Side-chain preferences of a minibinder against a bacterial nucleotide kinase

The target was a bacterial nucleotide kinase: MKNLVVIGGPKGVGKSAVCRELLSRIDKAVWLDGDWCWLMHPWQVTNETQAMVERNIIVLLRNYLACSAYETIIFDWVLHSELIVRTILSGLQDLECRLTRVSLVCTPEELRARLIADARPPSALDEGVLRLPLYQALDAPCLDTTGLTVSQVVDRVQEMIRTGSKHS

The starting design was a 78-residue minibinder: RILGRISFEIPSDDIDLEDLAKDVIEIAEKNGFKFLLSDDGYVLLFQDPDDPNLFLIVDFRPKDDGIIQIEIALFRRD

In silico complex, binder last:
């Protein structure tokens, strides 16, 4: 049975760094970042483009889950809405996999510092911090990354994958 | 901690989602919640001004066949 690892969290929290290191540690793994499906010009957010992007994400995840070369599929995206997550997972419901969900979060002060380090515009700092509470309403556990190195965060995500249950 | 969550669908071929969001903001504010943000117009976050750890989320998602899926969650920041 393959593993599907779904990693959410606000922009700036370090999802890409965590996924990159996780990918390097797990044999037979493949990684999809949902933002890669938004590389287009002009960048246009409409009901049609959102539906297209979600379909493309589902198609890619289905292809990865079907490919015998890979046993662990890592998917990361902002994933601040339970309805978006349900849409994606319902598109995979006919495929057998073990699901691990986690949202990476940190304190507002730490997120602001990380966004500044990423050279994000000032408006993104306040908006990013205001979005942190959204993750506490999801059906996924939150992993507080404040004060942790990327390696330490990946250690904890790997432990979650090994247990396969998120009751902690 | 989630204090309550409800999910339902409304059949609405003619509803403008921007107008729906404006109506929801108005209703929530009349019920004592302060509007904090709209994430792409379809995720609305509110906070109780008298209890800064109490939040309300209203999430909409348009579906095929003129159905709008709605989820409302009340939760406390721990």
């Amino acid at each position: 049975m393959k593993n599907l690892v779904v990693i959410g969290g606000p922009k700036g929290v370090g999802k890409s760094a965590v996924c990159r290191e996780l990918l390097s540690r797990i044999d037979k793994a493949v990684w999809l970042d949902g933002d890669w499906c938004w590389l287009m010009h002009p960048w246009q957010v409409t009901n049609e483009t959102q539906a297209m992007v979600e379909r493309n994400i589902i198609v890619l995840l289905r292809n990865y889950l079907a490919c015998s070369a890979y046993e662990t599929i890592i998917f990361d995206w902002v994933l601040h809405s339970e309805l978006i997550v349900r849409t994606i997972l319902s598109g995979l419901q006919d495929l057998e996999c073990r699901l691990t969900r986690v949202s990476l979060v940190c304190t507002p002060e730490e997120l602001r510092a990380r966004l500044i380090a990423d050279a994000r515009p000032p408006s993104a700092l306040d908006e990013g911090v205001l979005r942190l509470p959204l993750y506490q309403a999801l059906d996924a556990p939150c992993l507080d990354t404040t004060g942790l190195t990327v390696s330490q965060v990946v250690d904890r995500v790997q432990e979650m994958i090994r247990t396969g249950s998120k009751h902690s | 901690r989630i204090l309550g969550r409800i999910s339902f669908e409304i059949p609405s071929d003619d509803i403008d989602l921007e107008d729906l969001a404006k109506d929801v903001i108005e209703i929530a504010e009349k019920n004592g919640f302060k509007f904090l943000l709209s994430d792409d117009g379809y995720v609305l976050l509110f906070q109780d001004p008298d209890d800064p750890n109490l939040f309300l989320i209203v999430d909409f998602r348009p579906k095929d066949d003129g159905i709008i899926q709605i989820e409302i969650a009340l939760f406390r920041r721990d």

The site was largely helical, with target L83 in one patch and target L130, P133, L134 and A137 in another, bordered by polar groups that included target H80, R86 and R131. The binder presented five strands to this surface. None of the binders was made or assayed, so all structures and binding effects are predictions. Each mutant was built from, and compared with, the reference, meaning the best design up to that point.

The E71K and R77T substitutions were predicted to be neutral with respect to affinity. Binder E71 had touched target L83 and formed a salt bridge with target R86, whereas K71 lay against target E82 and hydrogen-bonded to the backbone of target A137. Binder position 77 stayed against target Q136. The new contacts may have offset those lost, and the reference was unchanged.

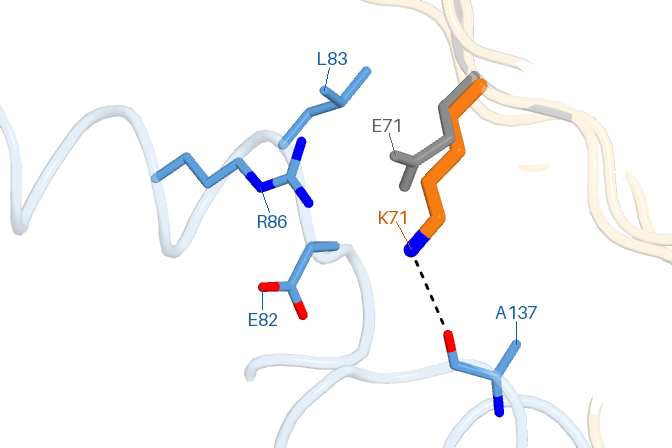
E71K near target E82, L83, R86 and A137, with the old side chain gray, the new one orange and target residues blue. Each close-up shows one of several predicted models, with close polar atoms joined by dashes; some don't hold up in repeat predictions, and the text doesn't count them.

The predicted effect of L37F, D39M, F55M and F60Y on binding was detrimental. Binder D39 had hydrogen-bonded to target H80 and paired with target R131, while methionine offered only packing against target R131 and L134. Binder F37 no longer reached target R131, M55 only grazed target P133, and position 60 remained marginal. The lost polar bonds were a plausible cause, although no mutation was isolated.

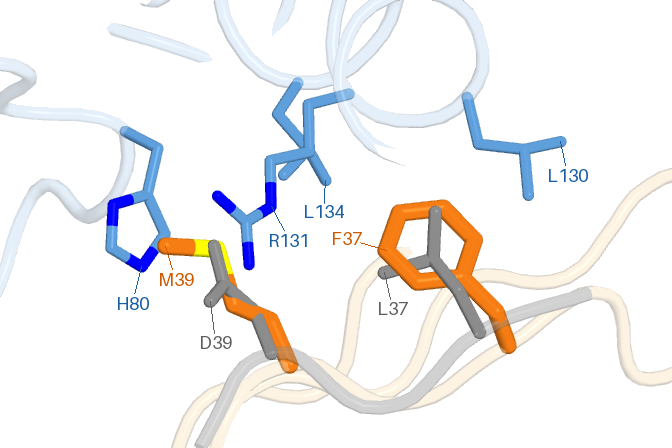
D39M and L37F with target H80, L130, R131 and L134.

The P62K mutant was classified as affinity-neutral in the prediction. The binder's proline, on strand 4, had only brushed target N47, and lysine found no lasting partner. The starting design remained the reference.

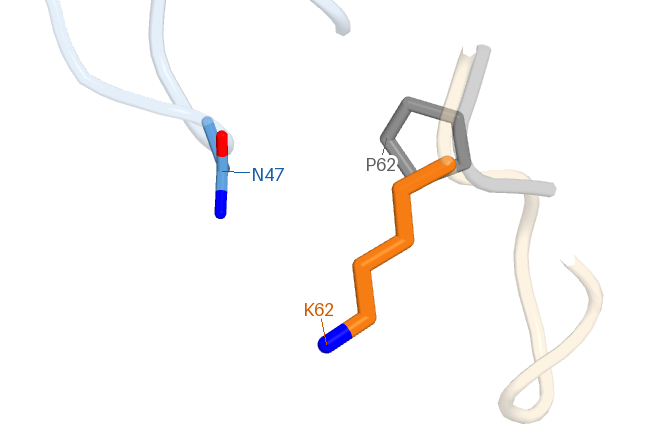
P62K with target N47.

For the L37D, L45Y, D59L and E71W variant, the interface was predicted to bind worse. No reliable pose emerged, so only the old contacts could be examined. Binder L37 and L45 had covered target L130, R131, P133 and L134 between them, while binder D59 and E71 had bonded to target S81 and R86, respectively. Disturbing packing and polar bonds together may have been too costly.

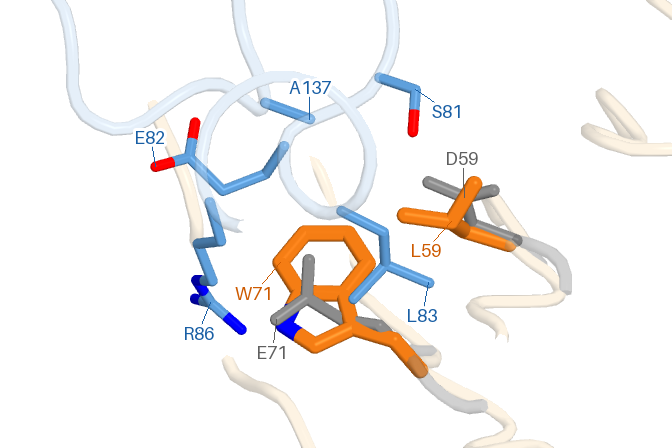
E71W and D59L laid onto the earlier design's pose, with target S81, E82, L83, R86 and A137.

The I57K substitution was predicted to enhance affinity for the target. On binder strand 4, isoleucine had simply rested against target L134. Lysine kept that contact and added a hydrogen bond to the backbone of target H80, although binder R77 loosened from target Q136. Lysine can pack through its methylene groups while its amine reaches a carbonyl, which probably explained the gain. This mutant became the reference.

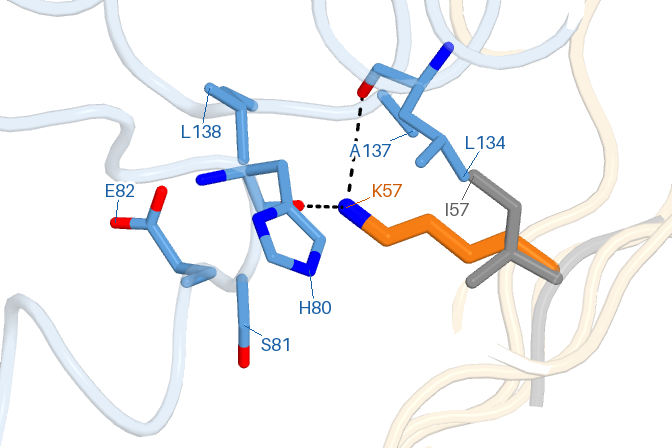
I57K with target H80, S81, E82, L134, A137 and L138.

The computed effect of R5Q, D40S, L45Q and F75A on binding was strongly detrimental. The binder could not be placed with confidence. Its R5 had formed a salt bridge with target D139, its L45 and F75 had together covered target P133, L134, Q136 and A137, and its D40 had lacked a steady partner. Stripping two hydrophobic groups from one patch probably contributed.

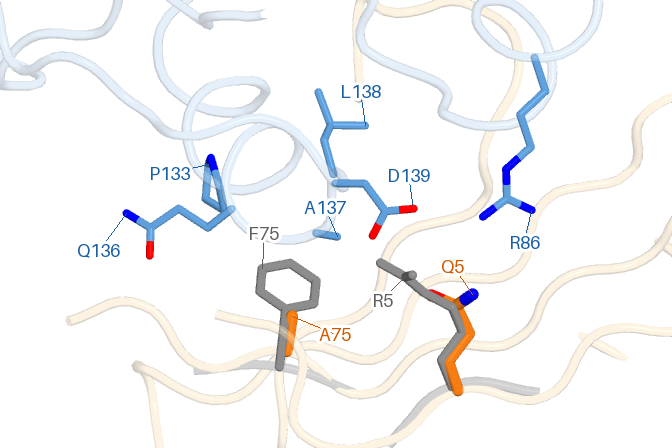
R5Q and F75A laid onto the earlier design's pose, with target R86, P133, Q136, A137, L138 and D139.

The L37Y, D39S, F55R and R77M mutant was classified as affinity-reducing in the model. Binder Y37 preserved the leucine's contacts and M77 settled against target P133 and Q136, but binder R55 scarcely reached that proline. Binder S39 made only a hydrogen bond to target R131, and both binder positions 39 and 57 lost their bonds to target H80. New links from binder S7 to target R86 and from binder D40 to target R131 apparently failed to compensate, the latter also bringing like charges together near target E127.

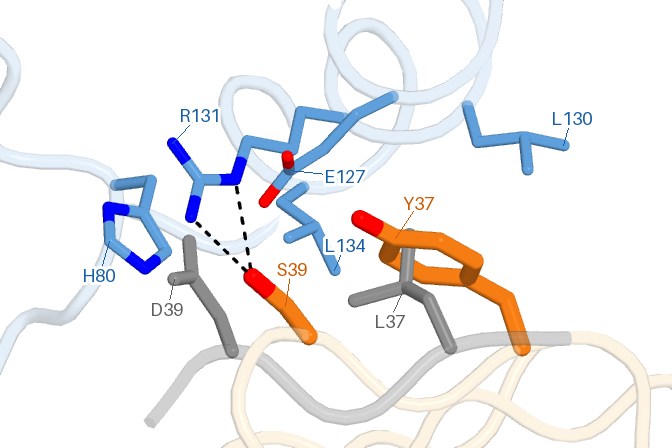
L37Y and D39S with target H80, E127, L130, R131 and L134.

The D39F variant was expected to bind the target less well. The ring lay against target H80, R131 and L134, but could reproduce neither the aspartate's hydrogen bond nor its salt bridge. This single mutation suggested that those bonds were worth more here than added hydrophobic surface.

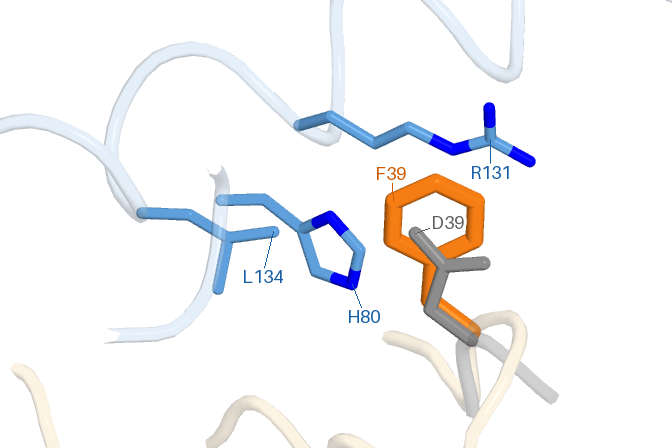
D39F with target H80, R131 and L134.

The V43T, L45M, E71D and F75Y substitutions were predicted to reduce affinity greatly. No dependable pose was obtained. Binder V43 and L45 had both met target L134, E71 had paired with target R86, and F75 had lain over target P133, Q136 and A137. Several conservative changes may have added up to a poor fit, but their shares could not be separated.

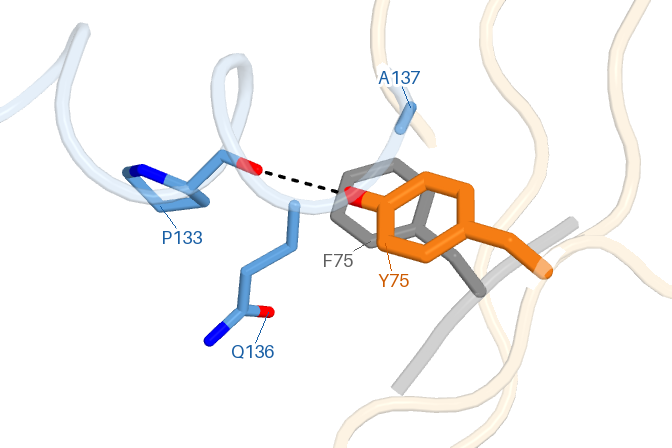
F75Y with target P133, Q136 and A137.

The modelled effect of R1S, D39E, E71V and F75I on binding was unfavorable. The binder adopted another pose, in which none of the four new residues held a steady contact. Binder R1 had been peripheral, so the likelier causes were the lost salt bridges to target R131 and R86 and the lost ring over target P133.

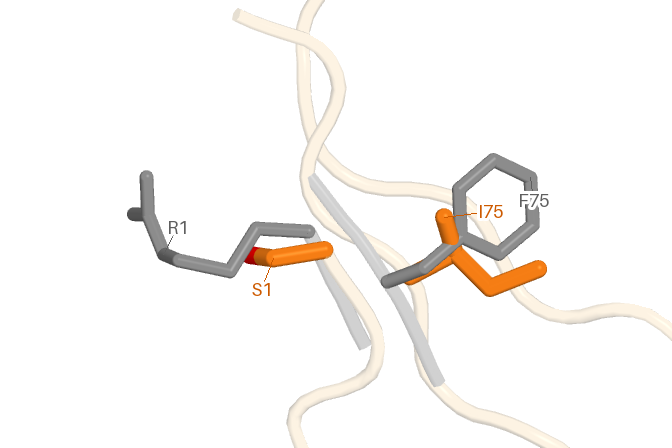
F75I and R1S, with the old binder laid onto the new pose and no target residue near enough to draw.

The D40E and L45R mutant was classified as strongly affinity-reducing in the prediction. The pose again changed, and neither new side chain engaged the target. Since binder D40 had made no steady contact, the probable cause was a charged arginine replacing the leucine that had sat against target P133 and L134. The reference still carried I57K alone.

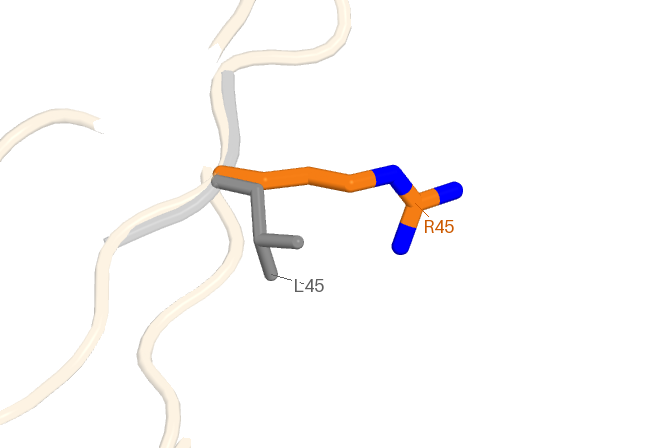
L45R, with the old binder laid onto the new pose and no target residue near enough to draw.

For the D64E and R77I variant, the interface was predicted to bind better. Both mutations lay in binder loops. Binder D64 had lacked a stable partner, whereas glutamate, one methylene longer, touched target A51 and formed a salt bridge with target R55. Binder I77 packed against target P133 and Q136, which arginine had only skimmed, and binder D59 gained packing against target S81. Either mutation could have supplied the benefit, and both entered the reference.

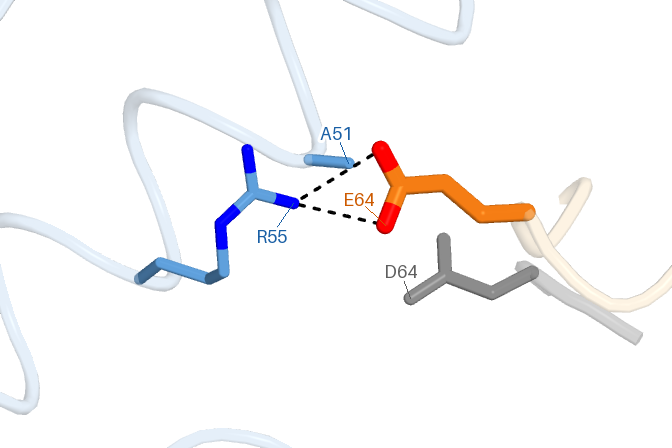
D64E with target A51 and R55, the old binder laid onto the new pose.

The G41F, R61M, E71Y and F75Y substitutions were computed to enhance affinity. Binder M61 gave up arginine's bonds to target E54 and T87 and nestled against target L83 and I84. Binder Y71 traded a salt bridge for packing on target E82, L83 and R86, and hydrogen-bonded to the backbone of target A137 as binder R5 ceased to do so. Binder Y75 kept the ring's contacts and added a bond to the backbone of target P133, while F41, in a binder loop, made no steady contact. Broader packing and backbone bonds plausibly acted together, and all four mutations were carried forward.

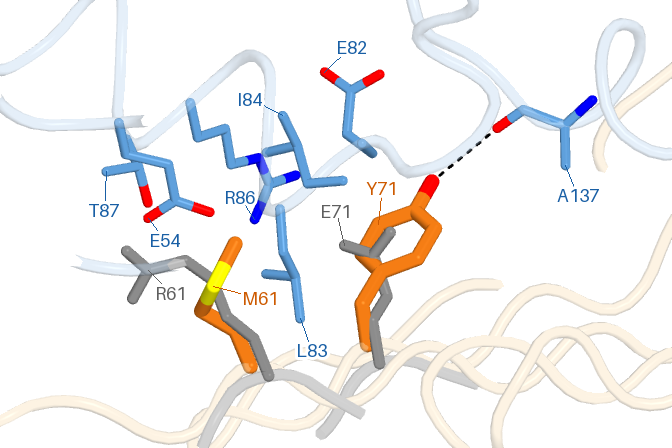
R61M and E71Y with target E54, E82, L83, I84, R86, T87 and A137.

The predicted effect of S7D on binding was neutral. On binder strand 1, a hydrogen bond to target R86 became a salt bridge. The cost of desolvating a carboxylate may have cancelled the added attraction, and serine was retained.

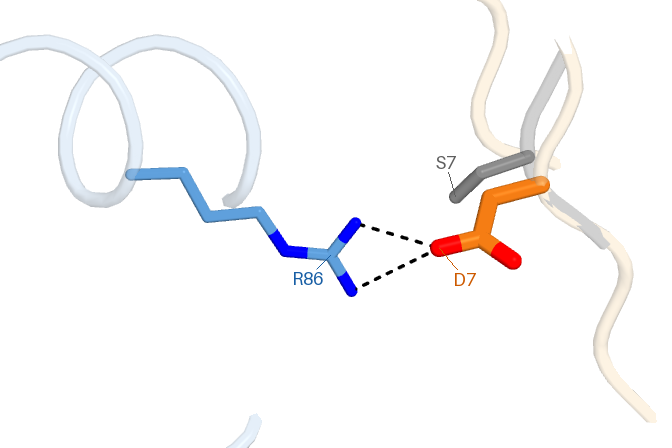
S7D with target R86.

The Y42F, L45E, F60Y and K63I mutant was classified as strongly affinity-reducing in the model. It yielded no trustworthy pose. The mutations removed the groups through which binder Y42 and K63 had hydrogen-bonded to target N47 and T87, respectively, and put a charge at binder position 45, which had faced target P133 and L134. Any of these could have mattered, whereas binder F60 had hardly touched the target.

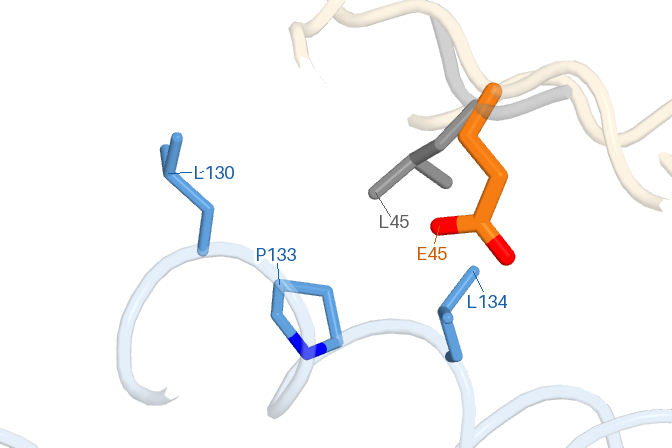
L45E laid onto the earlier design's pose, with target L130, P133 and L134.

The D59E variant was predicted to bind about as well as the reference. On binder strand 4, glutamate kept the bond to the backbone of target E82 and added others to target S81 and the backbone of target L83. However, binder Y42 lost its packing on target Q50, and binder E64 its salt bridge to target R55. These changes may have balanced, and the mutation was not kept.

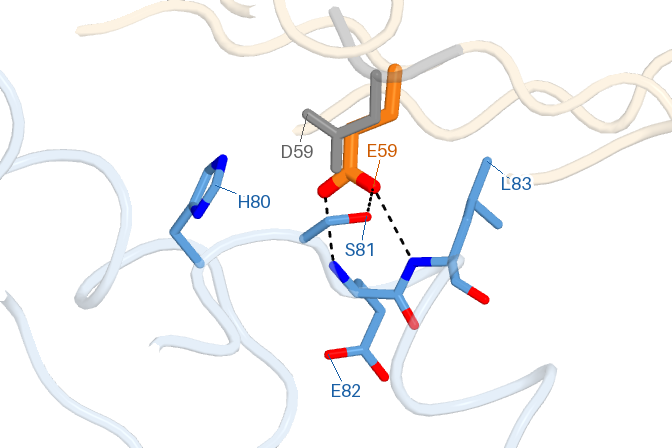
D59E with target H80, S81, E82 and L83.

The best design therefore carried G41F, I57K, R61M, D64E, E71Y, F75Y and R77I. It had a confidently modelled interface and was predicted to bind far better than the starting design.

Its sequence was: RILGRISFEIPSDDIDLEDLAKDVIEIAEKNGFKFLLSDDFYVLLFQDPDDPNLFLKVDFMPKEDGIIQIYIALYRID

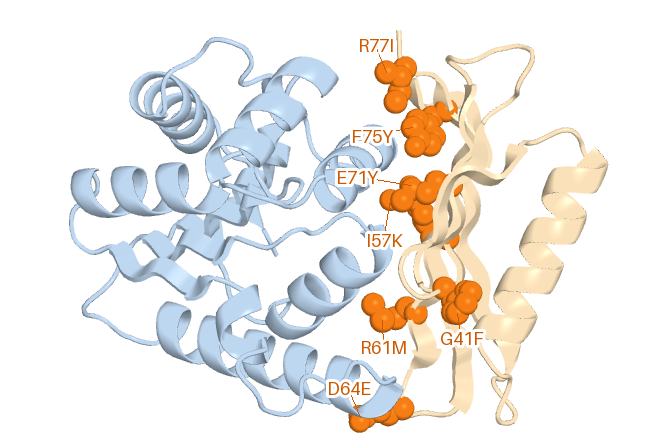
The final complex, with the target pale blue, the binder pale orange and side chains that differ from the start as orange spheres.

Overall, the predictions favored hydrophobic cover for target L130, P133 and L134, supplied by binder L37, V43, L45, F55, Y75 and I77, and for target L83 and I84, supplied by binder M61 and Y71. They also favored side chains that both packed and bonded to the target backbone, namely lysine at binder position 57 and tyrosines at 71 and 75. Only the lysine's benefit was isolated, and F75Y also appeared in a much poorer mutant. The preferred design met target H80 and R131 with binder D39, target R55 with binder E64, and target D139 with binder R5.

The predictions disfavored replacing binder D39, even with a ring that packed, and every mutant lacking binder L45 fared worse, although that residue was never changed alone. Extra polar bonding at binder positions 7 and 59 brought no clear predicted gain. The favored course was to preserve L45 and D39, keep the central hydrophobic cover intact, and add contacts around it.